User: The target is a thioesterase from Acidimicrobiia.

Target sequence: MSNSPLAVYRASVLESWIDYNGHMNEGYYAVAFGDATDAYLIHAGFDDRYRIDIGGTFYTVETHIRYLRELQLGDPLLFRTTVLGVDAKKLHLFHSMVHETAGFEAATQEAFLLHVDMGVAKVTPMADDLLGSMESDRDAHSHHWPEGAGNSIRSLRSSQ

Starting minibinder: MSDKPIPKEMSFRLERLPDGTYKAHVEGPFFEPTDDPELAAKQRKESIRLLAEIMMKLALRPR

The two are predicted to dock like this:
């Protein structure tokens, strides 16, 4: 499905991610989701050329993780990314972490990011080409949000 | 040794302080209820400290 969530990142559960109990530590779910965010940003155009020519970075200023299943060493993971929202300065993502061969969802992350100029540590607009790419993804995803997406980031709730 | 339960969820938010540094706000991790409330409290305290440290590093890492 061309308008399905993006599958831009895969990983296997690493030995360094495993607790003494043989399962993936809860903190390393967050590390793996961070890698999925990096993969999405590269996919959208935040690459080495962008950093050289424009600069900037993305800070993750709020996130919410749901833990659904334990994972073990070597488990194959597929990350599905949905762009829930974007404007010149803000990016709102939802990631689903799926055990690729068994087919179950192991965890989800909703994330709110800001585009920041590291030199002055200020929120700044992203370049138009990057914004356009993310807006295209947001529009492609707008009618296909995963269950539970869109309500976990307190900073984005309109009735607050 | 019995398996350590995984949490159900957690939330993390950064507050930027006037001096330009950041303070982490962590809610959770939340676990399934247990018959051993002292163990549950210890697990929650240890999990909160670990997650806050990891999440701060992830939130502000150069990309």

All structures and binding outcomes here are computed, not measured.

Is M1D+R61E a predicted improvement or a regression over the starting design?

Advisor: A predicted regression, so the start remains the incumbent. Binder loop residue M1 has no steady partner, while R61 forms a salt bridge with target D38. The variant cannot be placed reliably. Glutamate may repel D38, though neither replacement is tested alone.

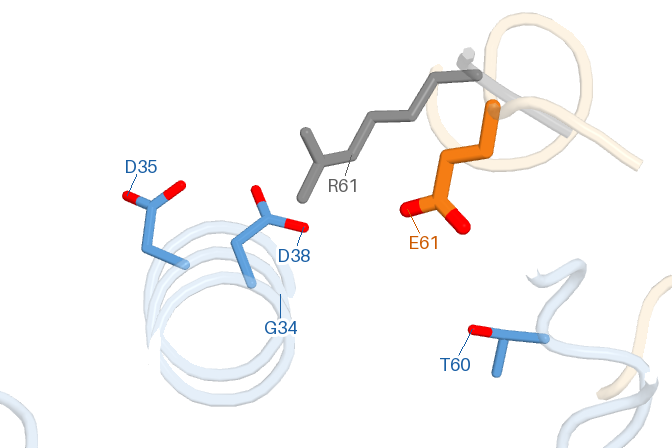
R61E near target D35 and D38, with the old side chain gray, the new one orange and target residues blue. Here and below, any dashes link polar atoms that lie close in one sampled model; only those that persist from model to model count as bonds in the text.

User: Is K4R a stronger binder?

Advisor: Yes, it is predicted stronger and becomes the incumbent. The loop lysine pairs with target D19. Arginine keeps that salt bridge, adds another to target E26 and makes a backbone hydrogen bond to N21. Its broad charged group probably helps it span both acids.

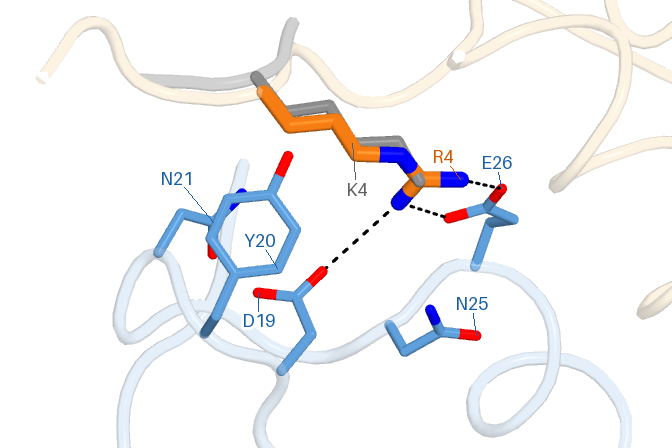
K4R with target D19, N21 and E26.

User: How does L58R bind compared with the incumbent?

Advisor: More weakly, by prediction. The helix leucine rests against target A30 and V31, while the variant has no dependable pose. This nonpolar patch probably tolerates charge poorly.

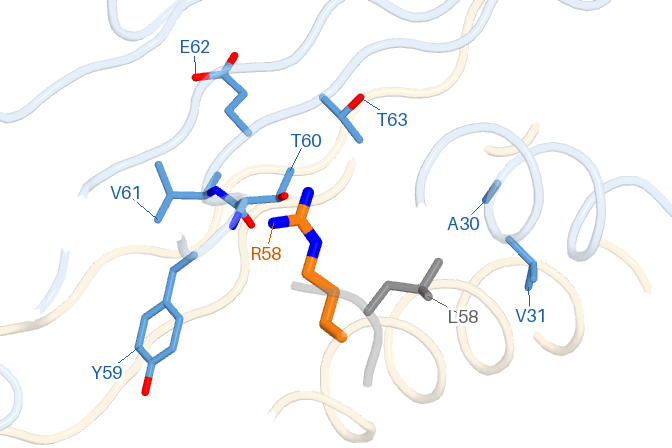
L58R near target A30 and V31.

User: Is M1R+P5R an improvement or a regression?

Advisor: A large predicted regression, with no clear binding arrangement. In the binder's opening loop, M1 has no lasting contact and P5 only grazes target E70, so the contacts do not explain it.

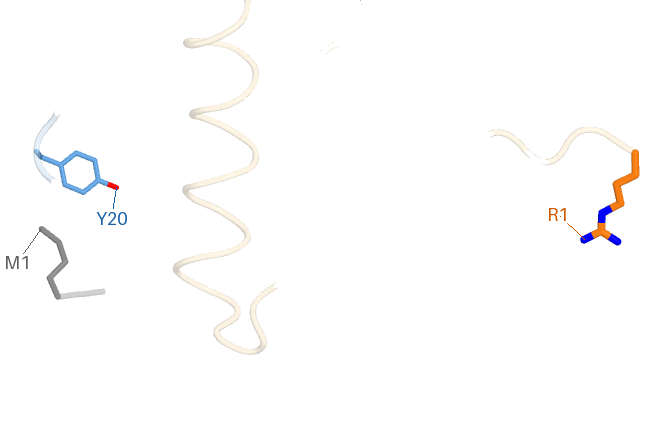
M1R near target Y20.

User: Does F12W bind more strongly?

Advisor: No, it is predicted far weaker. Binder strand residue F12 lies against target T63, and their backbones hydrogen-bond. The variant's placement is uncertain, and the larger ring may crowd this strand pairing.

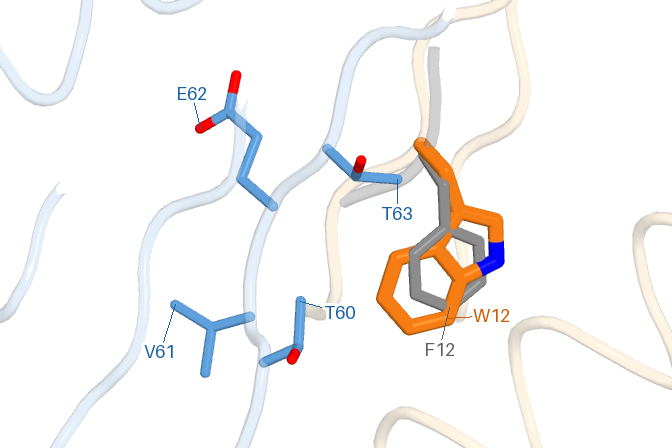
F12W beside target T60 through T63.

User: Describe how R4I+S47G+R63Y compares with the incumbent.

Advisor: It is expected to bind more weakly. Binder I4 gives up the salt bridges to target D19 and E26, and helix residue G47 loses a hydrogen bond to E26. At the binder's tail, Y63 packs broadly, including against target G34 and L41, but cannot replace arginine's salt bridge to D38. Lost charge pairing is a plausible cause.

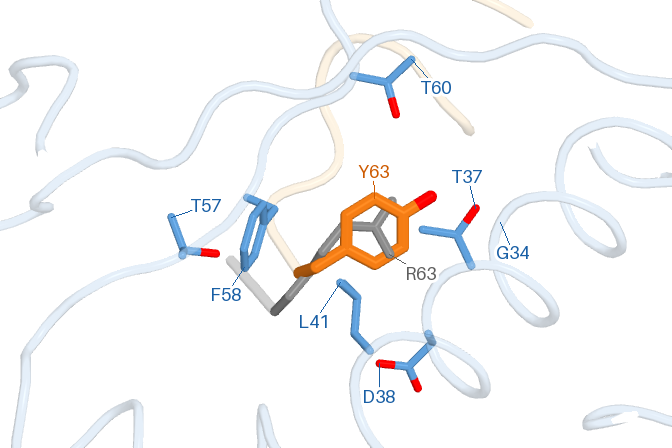
R63Y among target T37, D38, L41 and F58.

User: Is P5R+I6V+S11V a gain or a loss?

Advisor: Neither; it is predicted on par, and the incumbent stays. In the binder's loop, R5 only brushes the target, and the smaller V6 keeps target Y67 but loses R69 and E70. Binder strand residue V11 gains packing against target H64, which may compensate.

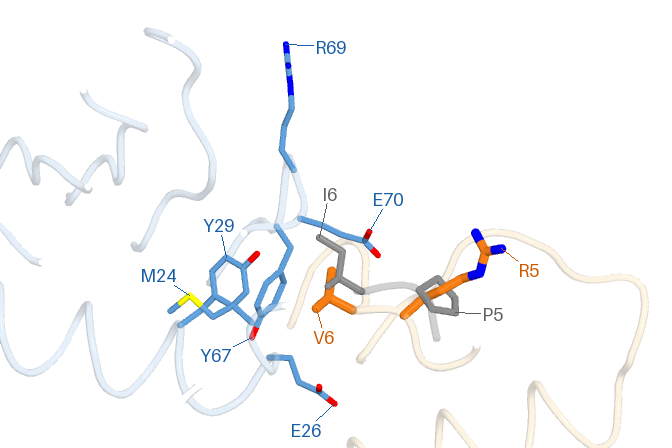
I6V and P5R near target Y67, R69 and E70.

User: Is R4H+P7F a stronger binder?

Advisor: No, it is modelled as weaker. Binder H4 loses arginine's salt bridges, and strand position 7 moves from target E26 and Y67 to R66 and L68. Binder K8 gains a salt bridge to target E26, but the binder's helix loses contacts with E26 and T60. The losses apparently outweigh the gains.

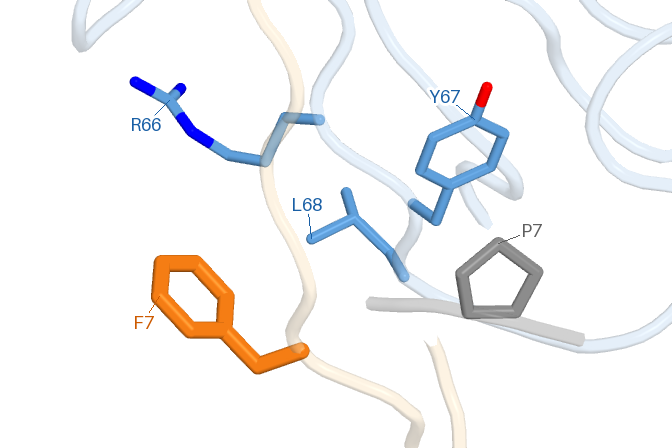
P7F with target R66, Y67 and L68.

User: How does S11T+S47I bind relative to the incumbent?

Advisor: More tightly, by prediction, and both replacements carry forward. Like serine, binder T11 only skims target T63 and H64, while I47 trades a hydrogen bond with target E26 for packing against it. Threonine suits strands and isoleucine offers more nonpolar surface, so either could contribute.

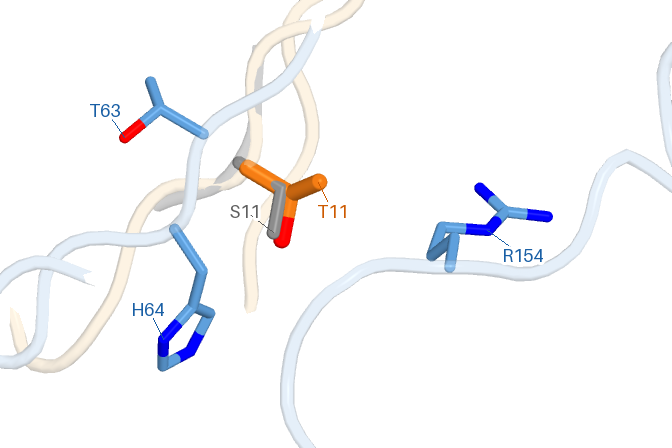
S11T near target T63, H64 and R154.

User: Is P7V an improvement or a regression?

Advisor: A large predicted regression. Proline nestles against target E26 and Y67, whereas the valine design has no reliable pose. The rigid ring may help organize the start of the strand in this incumbent.

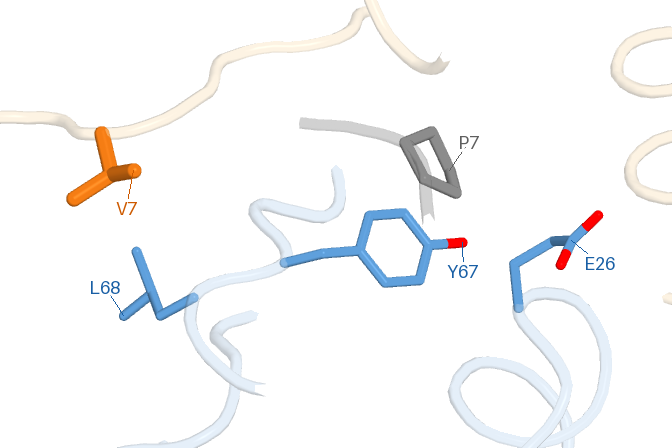
P7V near target E26, Y67 and L68.

User: Is P7V+P29S+L51F a stronger binder?

Advisor: Yes, it is predicted far stronger and becomes the incumbent. Binder V7 exchanges proline's packing for a backbone hydrogen bond with target Y67 and contact with L68. Helix position 51 moves from target E26 to I65, a natural nonpolar partner for phenylalanine. Position 29, in the binder's second strand, still has no steady contact, and binder R4 loses its bridge to target E26. Since P7V alone hurts, one or both companions probably enable this arrangement.

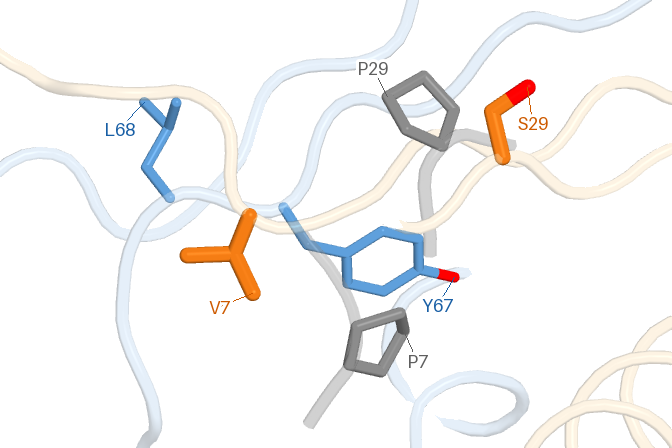
P7V and P29S, with target Y67 and L68.

User: Describe how M1I+R4D+M55R binds.

Advisor: Far more weakly than the incumbent, by prediction, and without a trustworthy pose. Binder M1 and R4 now make only glancing contacts, while helix residue M55 sits against target T63. Burying a charge there may be costly, but that replacement is not isolated.

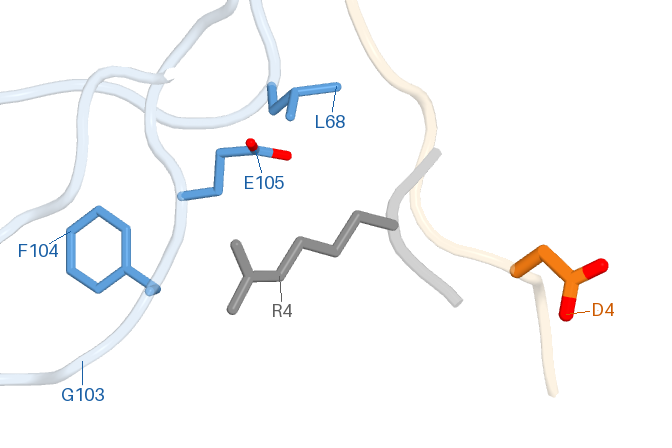
R4D near target L68 and E105.

User: Does P5M+M55D improve on the incumbent or regress?

Advisor: It regresses sharply in the prediction, leaving its placement unclear. Binder P5 merely brushes target L68. The likelier problem is short, charged aspartate replacing the methionine against target T63.

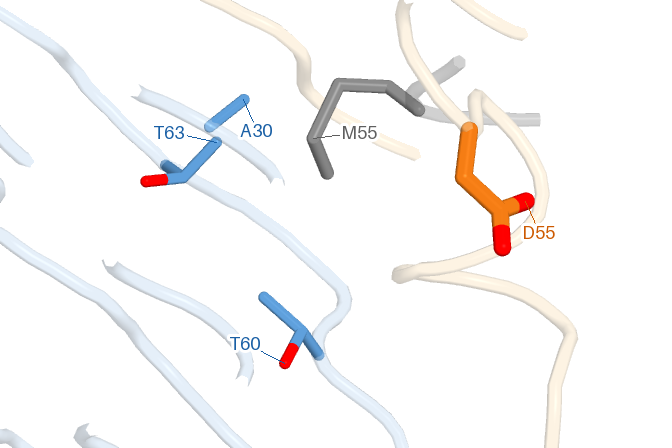
M55D with target A30, T60 and T63.

User: Does F12A+M55L bind more strongly?

Advisor: No, it is predicted far weaker, with no settled pose. Both original residues meet target T63, F12 through its backbone and M55 through packing. Removing the ring and introducing a branched side chain may undermine the fit there.

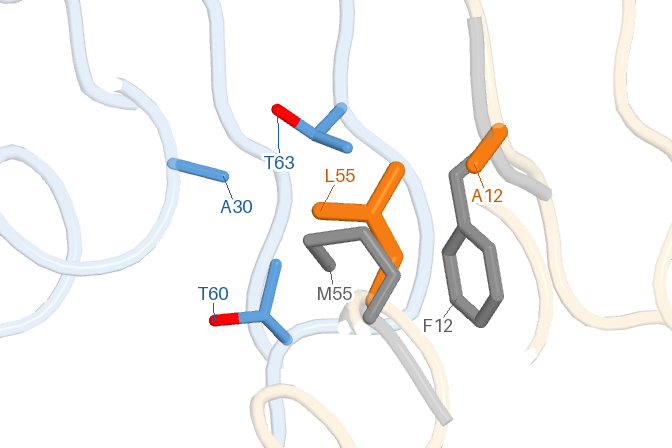
F12A and M55L near target A30, T60 and T63.

User: How does L14Q+L58V compare with the incumbent?

Advisor: Its computed binding is far weaker, and the pose shifts. Binder strand residue Q14 keeps the backbone bond to target V61 but swaps packing there for a hydrogen bond to Y59. The shorter binder V58 leaves target A30 and V31. Lost nonpolar contact probably matters.

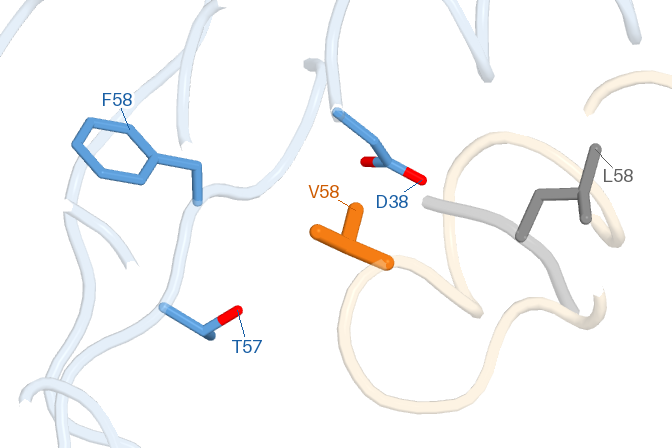
L58V with target D38, T57 and F58.

User: Is F12V+S29V+I47S an improvement or a regression?

Advisor: A large predicted regression. Binder V12 retains the backbone bond to target T63 and packs against it, V29 finds no steady partner, and S47 returns from packing to hydrogen bonding with target E26. Binder A59 loses its backbone bond to target T60, perhaps reflecting a less well seated helix.

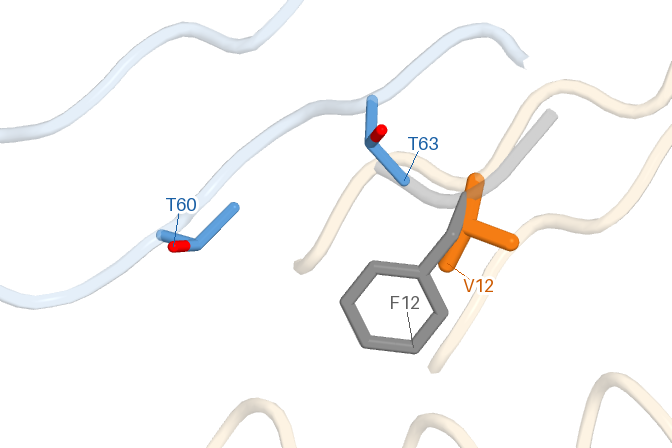
F12V beside target T60 and T63.

User: Is I54V+R61K a stronger binder?

Advisor: No, it is predicted weaker. Binder helix position 54 still meets target G27, but K61 loses the salt bridge to target D38, and binder A59 and L60 lose contacts with target T60 and Y59. Positive charge alone may not reproduce arginine's geometry.

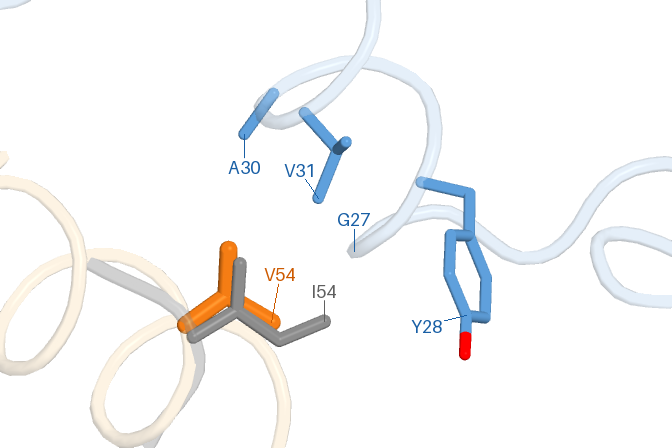
I54V near target G27, Y28, A30 and V31.

User: Which design is best overall, and what does this target want?

Advisor: The best carries K4R+P7V+S11T+P29S+S47I+L51F and is predicted to bind far better than the start.

Its sequence: MSDRPIVKEMTFRLERLPDGTYKAHVEGSFFEPTDDPELAAKQRKEIIRLFAEIMMKLALRPR

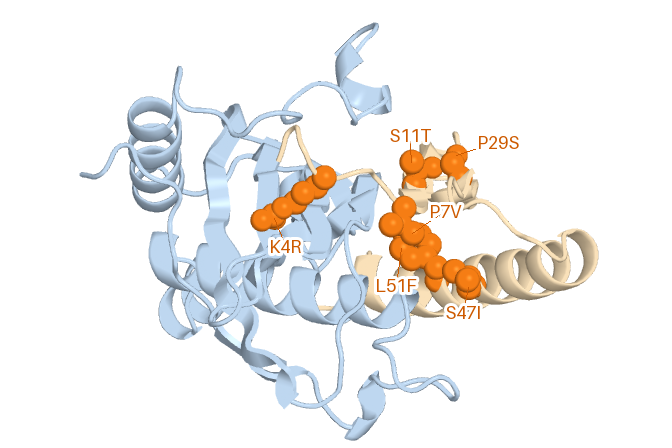
The final complex, with the target pale blue, the binder pale orange and side chains that differ from the start as orange spheres.

The predictions favor a binder strand whose backbone, at V7, K8, M10, F12 and L14, pairs with target Y67, I65, T63 and V61. Beside it they favor a nonpolar helix face, with binder I47 on target E26, F51 on I65, I54 on G27, M55 on T63, and L58 on A30 and V31. Salt bridges flank these contacts, joining binder R61 and R63 to target D38 and binder K8 to target E26. Binder R4 helps in the earlier arrangement but is peripheral in the final one.

On the binder, the predictions disfavor tryptophan at 12, arginine at 58, and P7V without its companion replacements. Combined replacements also suggest, less certainly, avoiding smaller side chains at 12 or 58, a polar one at 14, charge at 55, and the loss of either tail arginine.